The target is a universal stress protein from Salinigranum. Its site pairs an exposed β-strand with a neighbouring helical surface, where nonpolar side chains lie among acidic ones.

Target sequence: MRLLVAIDGTDASEGALDYALEMAGRLDASLLLAFVIEPAVRVTAEEGSTRRLDGTEPIDADADDDETDTQFVREALEDARTTGDRLLHEAATRADAAGVDADTRIVTGDPVEALPSLAVEASTDGIVVGHRSTANHADDVGGSVAKALIERSSVPVTVVT

The starting design is a 63-residue minibinder: SGRLRVELSVESGGRWRFWTIELNFYPSERRLIRFLERFARREDPDPKRIRIRYEGKEVELRR

Predicted starting complex, target first:
Amino acid sequence: MRLLVAIDGTDASEGALDYALEMAGRLDASLLLAFVIEPAVRVTAEEGSTRRLDGTEPIDADADDDETDTQFVREALEDARTTGDRLLHEAATRADAAGVDADTRIVTGDPVEALPSLAVEASTDGIVVGHRSTANHADDVGGSVAKALIERSSVPVTVVT
Amino acid sequence: SGRLRVELSVESGGRWRFWTIELNFYPSERRLIRFLERFARREDPDPKRIRIRYEGKEVELRR
């Protein structure tokens, strides 16, 4: 048995990891710990149009002193990878301390698409995610990612609150 | 998630225009403001006021 755990550095994802470690210990399951690098910048105009800056565009070499949107986005993606590496290392260290086998993966894209795809590709039996916790707990239906995963996943989804 | 949400407002010629900008990372305030000012100048060649709101803060740039 293998469980995919979404790690994003929030308290909610830390709670999901705690639950997954306890369950994996009891079930003799392994974990796949995943961090998703989302598109760096999304812009929504007043009229509702949207666009993305993902950092794949070439840097204009003639743009004088132009710390371009491309460079800003590329630095952001490097920071995201550094964060993901740190978070996954910390999570893997916790799994090792708990005697739970764990692998790590960093993927890029939209979490609601990337996580179900990874779950199938890696032959996992389920996805464990945190429910986005807000300061206002009256809104229990918080994480739109968790809801979308439930609708899109071909494997069971556990949402940890 | 670590997503940062920014509301950008640009005033030019007595009109305000608005954008919502979502970042999947937390840049330094200096880099964020520089990025948003450059974006605003592309969208409006003569901005008089640029207002940036995020995380309960507000920063205003004036010409």

The binder's second strand and the following loop hydrogen-bond to the backbone of target A40, R42, T44 and E46. Binder L23, F25, P27 and F35 gather around target F72, while the first helix supplies salt bridges. All structures and effects on binding described here are computed rather than measured. Each design modifies the current lead, and its substitutions carry forward only if predicted binding improves.

## Design 1: F18P

Engineered into the starting design, F18P preserves predicted binding. Proline still rests against target E46 but, lacking an amide hydrogen, gives up the backbone hydrogen bond to it. This end of the strand pairing appears forgiving.

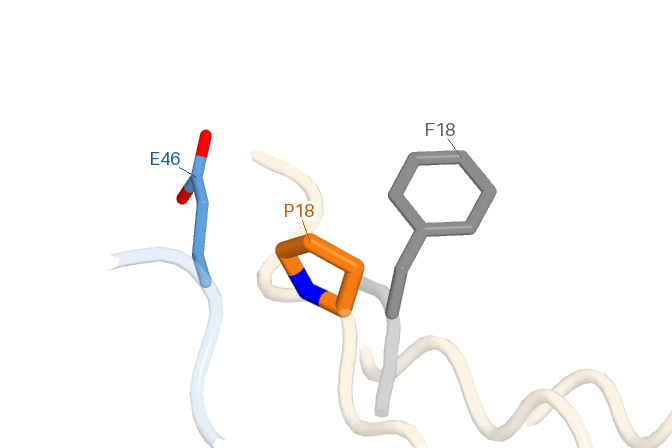
F18P beside target E46, with the old side chain gray, the new one orange and target residues blue. These views use one predicted model apiece and draw its polar contacts as dashes; the discussion ignores those that don't recur across predictions.

## Design 2: T20N

T20N yields a binder predicted to be equivalent to the starting design. Both residues bond to target T44 through the second strand's backbone, which probably makes the side chain secondary.

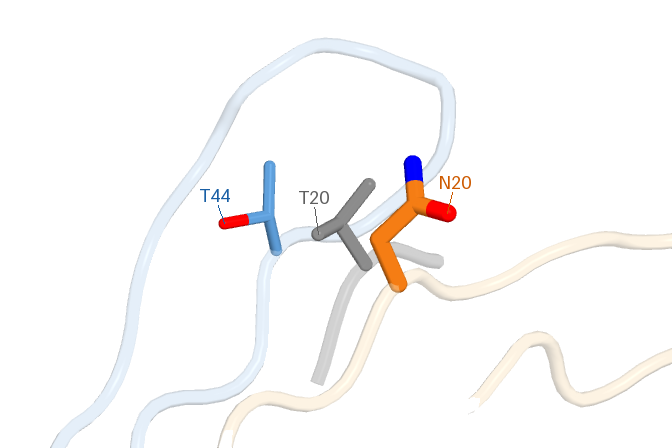
T20N beside target T44.

## Design 3: F25V and F35D

Here F25V and F35D are examined, and predicted binding is diminished. Loop residue F25 originally touches target A40, F72 and A76, and helical F35 touches target V41, L53, D69 and F72. The variant cannot be placed reliably. Removing two aromatic rings and introducing a carboxylate near target D69 are plausible costs, but cannot be separated.

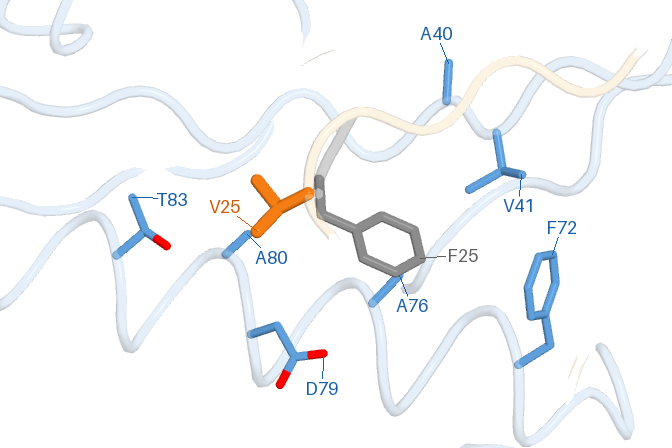
F25V among target A40, V41, F72 and A76.

## Design 4: N24G and I33V

Introduced together, N24G and I33V tighten predicted binding, and this design becomes the current lead. Glycine keeps the loop's backbone bond to target A40 but loses asparagine's hydrogen bonds to target E38 and P39. Helical position 33 makes no persistent target contact in either form. The binder shifts, perhaps helped by glycine's flexibility, although neither substitution can be credited alone.

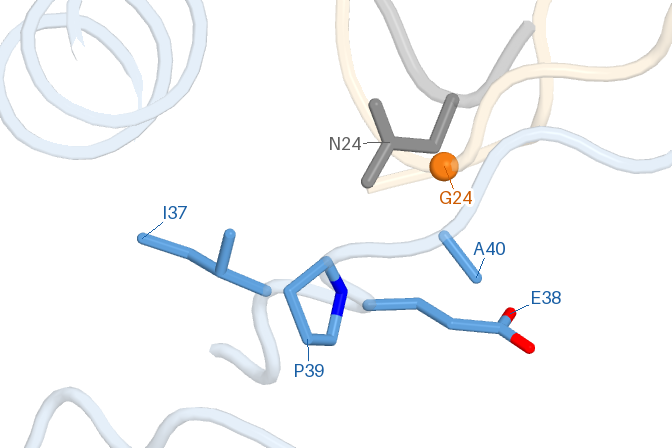
N24G beside target I37, E38, P39 and A40.

## Design 5: F18H, E22D and R42T

Applying F18H, E22D and R42T yields a binder computed to match the current lead. The two strand positions retain their backbone bonds to target E46 and R42. On the binder's helix, threonine forfeits a salt bridge to target D69 without evident net cost.

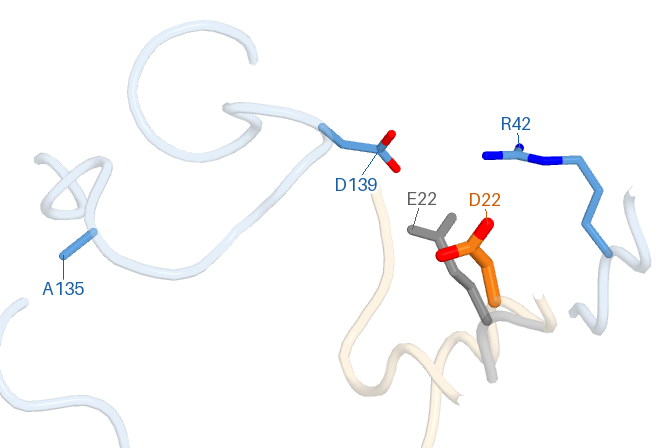
E22D with target R42, A135 and D139.

## Design 6: P27R and R38H

Here P27R and R38H are combined, and modelled binding is weakened. In the current lead, loop residue P27 lies against target F72, while helical R38 touches target T68 and bonds to the backbone of target E67. The variant's placement is uncertain. Exchanging a compact nonpolar ring for a long, charged chain may be unfavourable, but histidine could also contribute.

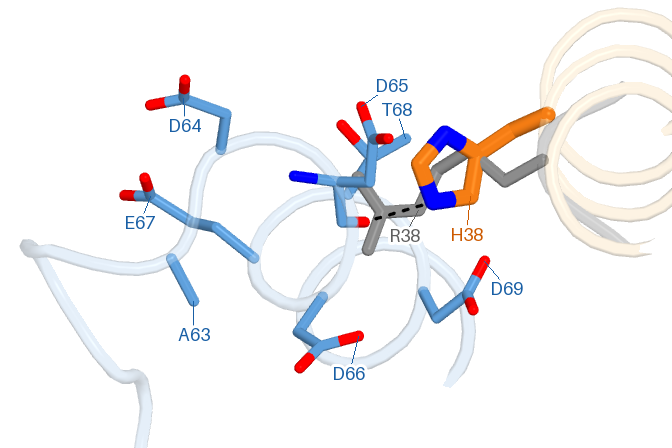
R38H near target D65, E67, T68 and D69.

## Design 7: S28N

Built into the current lead, S28N leaves predicted binding about the same. The loop serine only grazes target D79, and asparagine finds no lasting partner, so little changes at the interface.

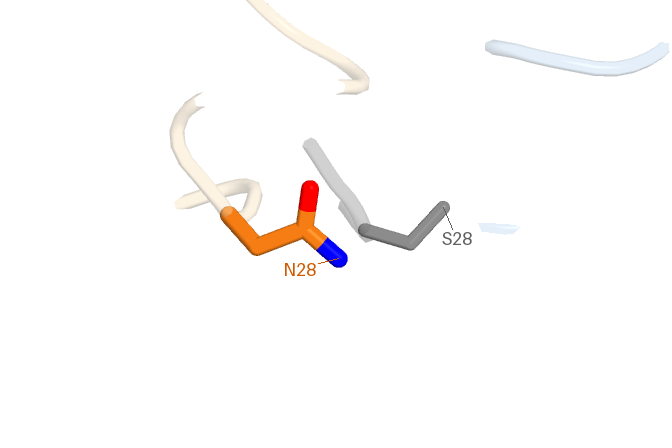
S28N, with no target residue close enough to be drawn.

## Design 8: F35W

F35W, applied to this binder, yields tighter predicted binding and is kept. Tryptophan retains the helix's contacts with target V41, D69 and F72, reaches target L53 and adds a hydrogen bond to D69. Its broad ring and NH donor seem suited to a nonpolar patch with an acidic rim. Binder R42 also gains a salt bridge to target D65.

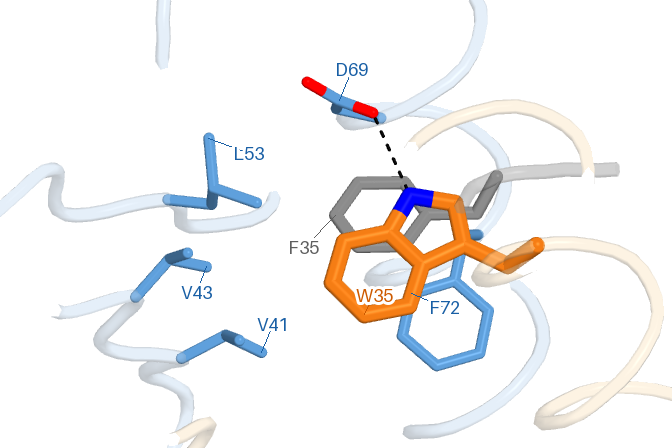
F35W among target V41, V43, L53, D69 and F72.

## Design 9: G2N, Y26R and F39L

Here G2N, Y26R and F39L are examined. Predicted binding is greatly enhanced, and all three carry forward. Near the binder's N-terminus, N2 settles against target F35, whereas glycine only brushes target D8 and R132. Loop residue R26 comes just within reach of target D79, a complementary charge. Helical L39 touches target V43 more lightly than phenylalanine does, and binder W19 loses its contact there. These modest changes do not readily explain so large a gain.

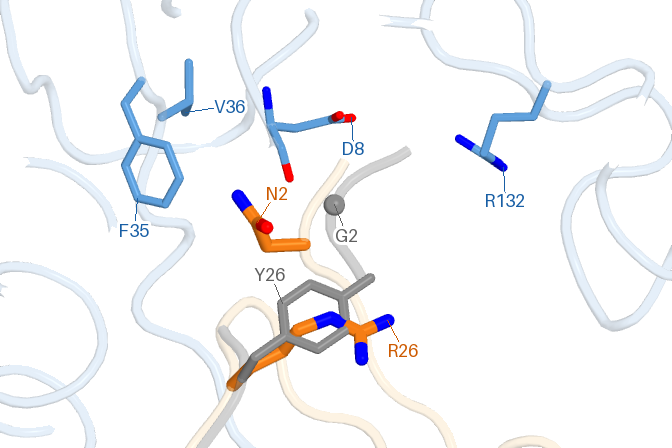
G2N and Y26R with target D8, F35, V36 and R132.

## Design 10: S1D and R38E

Engineered into the current lead, S1D and R38E preserve computed binding. The terminal residue keeps its backbone hydrogen bond to target D8, and glutamate sits more closely against target T68 than arginine does. Binder position 38 apparently does not require a positive charge.

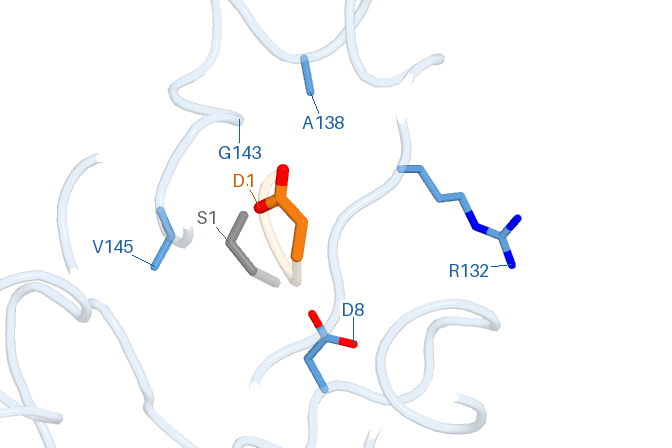
S1D near target D8, R132 and V145.

## Design 11: N2R and W35R

N2R and W35R yield a much looser predicted binder, with no dependable bound arrangement. They replace the asparagine that meets target F35 and the indole that engages target L53, F72 and D69. Arginine is probably a poor occupant of that largely nonpolar patch, though its share of the loss is unknown.

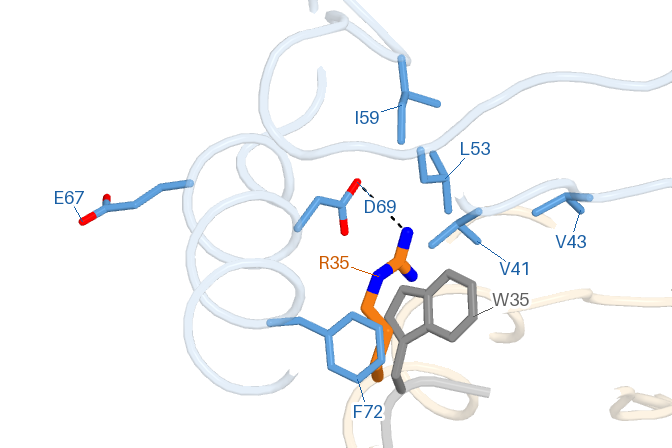
W35R among target V41, L53, D69 and F72.

## Design 12: W35Y

Here W35Y is examined alone, and it diminishes predicted binding. Tyrosine contacts target D69 and F72 but lacks both the hydrogen bond and the reach to target L53. A new contact between binder F25 and target V73 does not compensate. The indole's shape and donor placement appear to matter beyond aromaticity.

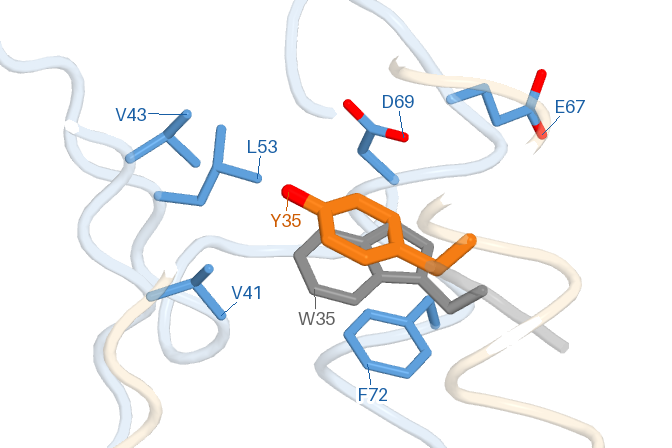
W35Y among target L53, D69 and F72.

## Design 13: F25L

Introduced into the current lead, F25L sharply loosens modelled binding. Phenylalanine spans target P39, V41, A76 and L77; leucine keeps most of this but trades V41 for target E38. The contacts change little for such a loss, suggesting that a flat ring fills the space between strand and helix better than a branched chain.

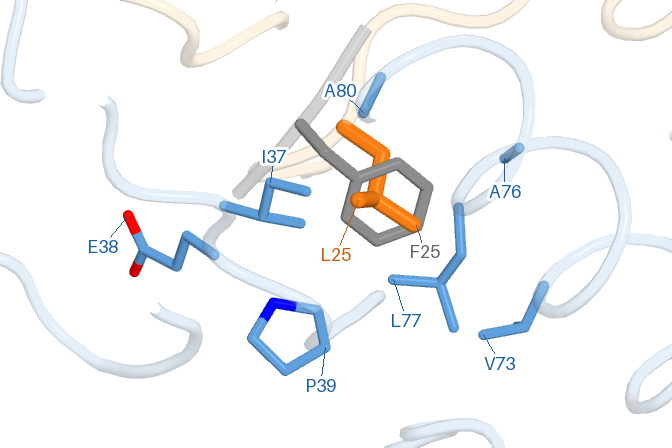
F25L among target E38, P39, A76 and L77.

## Design 14: S1R, N2H and R38S

Applied together, S1R, N2H and R38S yield weaker predicted binding. Binder residue 1 loses its backbone bond to target D8, while H2 leaves target F35 to bond with the D8 backbone. Position 38 remains marginal against target T68. The rearranged N-terminus is the likelier cause, although no substitution is isolated.

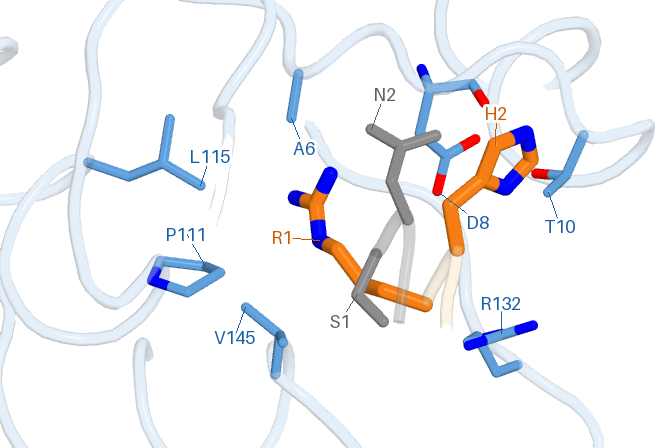
N2H and S1R near target D8, T10, P111 and V145.

## Design 15: R42Y

Here binder R42Y is examined, and computed binding is reduced. Tyrosine touches target D60, giving up the salt bridge to target D69 and the like-charge approach to target R51. Because threonine is tolerated here in design 5, the missing bridge is probably not the whole explanation. The bulky ring may disturb the wider fit: binder F18 loses its backbone bond to target E46, even as other contacts form.

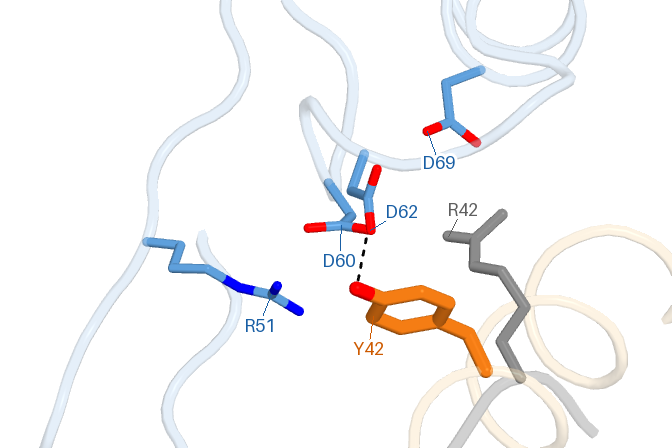
R42Y with target R51, D60, D62 and D69.

## Design 16: E7N and S28L

Engineered into the current lead, E7N and S28L tighten predicted binding, and both are retained. Leucine lies against target D79 and bonds to it through its own backbone, an engagement that neither serine nor asparagine achieves. Binder R3 and F25 gain contacts with target V141 and A80, respectively. Position 7, on the first strand, has no stable target contact, but removing its charge could still help against an acidic protein.

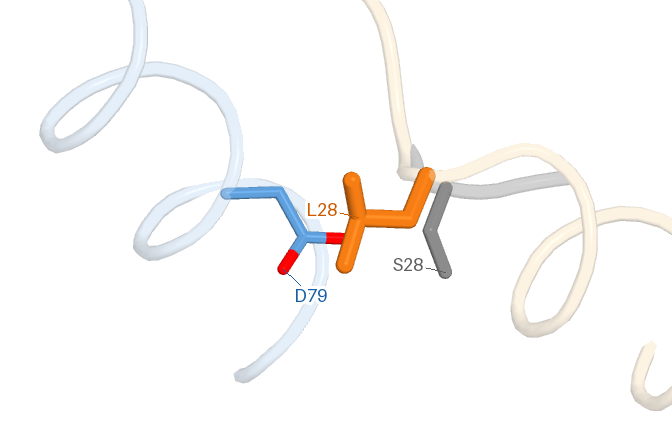
S28L beside target D79.

## Design 17: S1G, L4E and L23F

S1G, L4E and L23F yield a binder predicted to be far looser. Glycine loses the backbone bond to target D8, and glutamate on the first strand loses leucine's slight contact with target V141. Binder F23 still meets target V41 and F72, but binder N2, R3 and P27 lose contacts with target F35, V141 and A76. Crowding at position 23 or a disturbed N-terminal segment could be responsible.

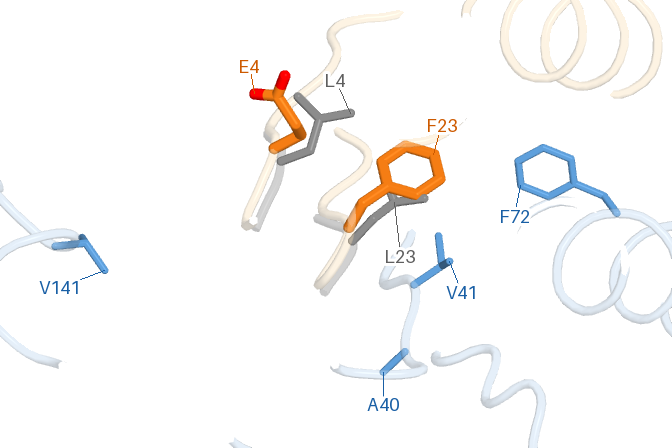
L23F and L4E with target A40, V41, F72 and V141.

## What the target asks of a binder

Design 16 is the best overall, with predicted binding far stronger than at the start. It carries G2N, E7N, N24G, Y26R, S28L, I33V, F35W and F39L.

Final sequence: SNRLRVNLSVESGGRWRFWTIELGFRPLERRLVRWLERLARREDPDPKRIRIRYEGKEVELRR

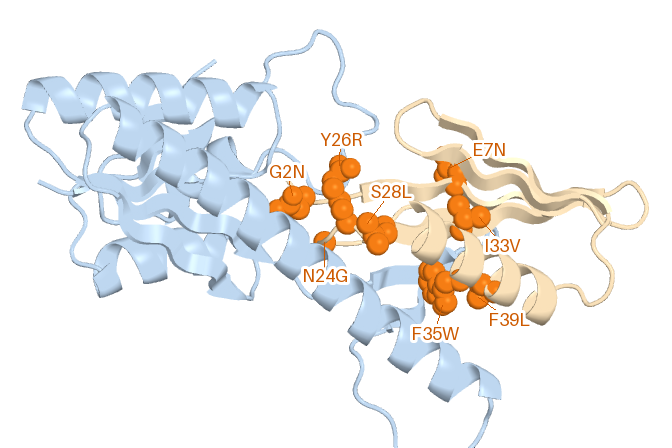
The final complex, with the target pale blue, the binder pale orange and side chains that differ from the start as orange spheres.

The predictions favour a binder that pairs its backbone with target residues 40 to 46 and fills the adjacent nonpolar surface with well-fitted rings. Binder positions 18, 20 and 22 tolerate the side chains tried. The clearest preferences are phenylalanine at 25, between the target's strand and helix, and tryptophan at 35, combining nonpolar contact with a hydrogen bond to target D69.

Around these, the favoured binder keeps L23 and P27 against target F72, G24 in the loop, L28 at target D79, and S1 and N2 at target D8 and F35, although the evidence comes from combined substitutions. Its arginines at 3, 31 and 42 meet the target's acidic residues. The predictions argue against smaller aliphatic residues at 25, tyrosine at 35 or 42 and, less certainly, charged residues at 27 or 35.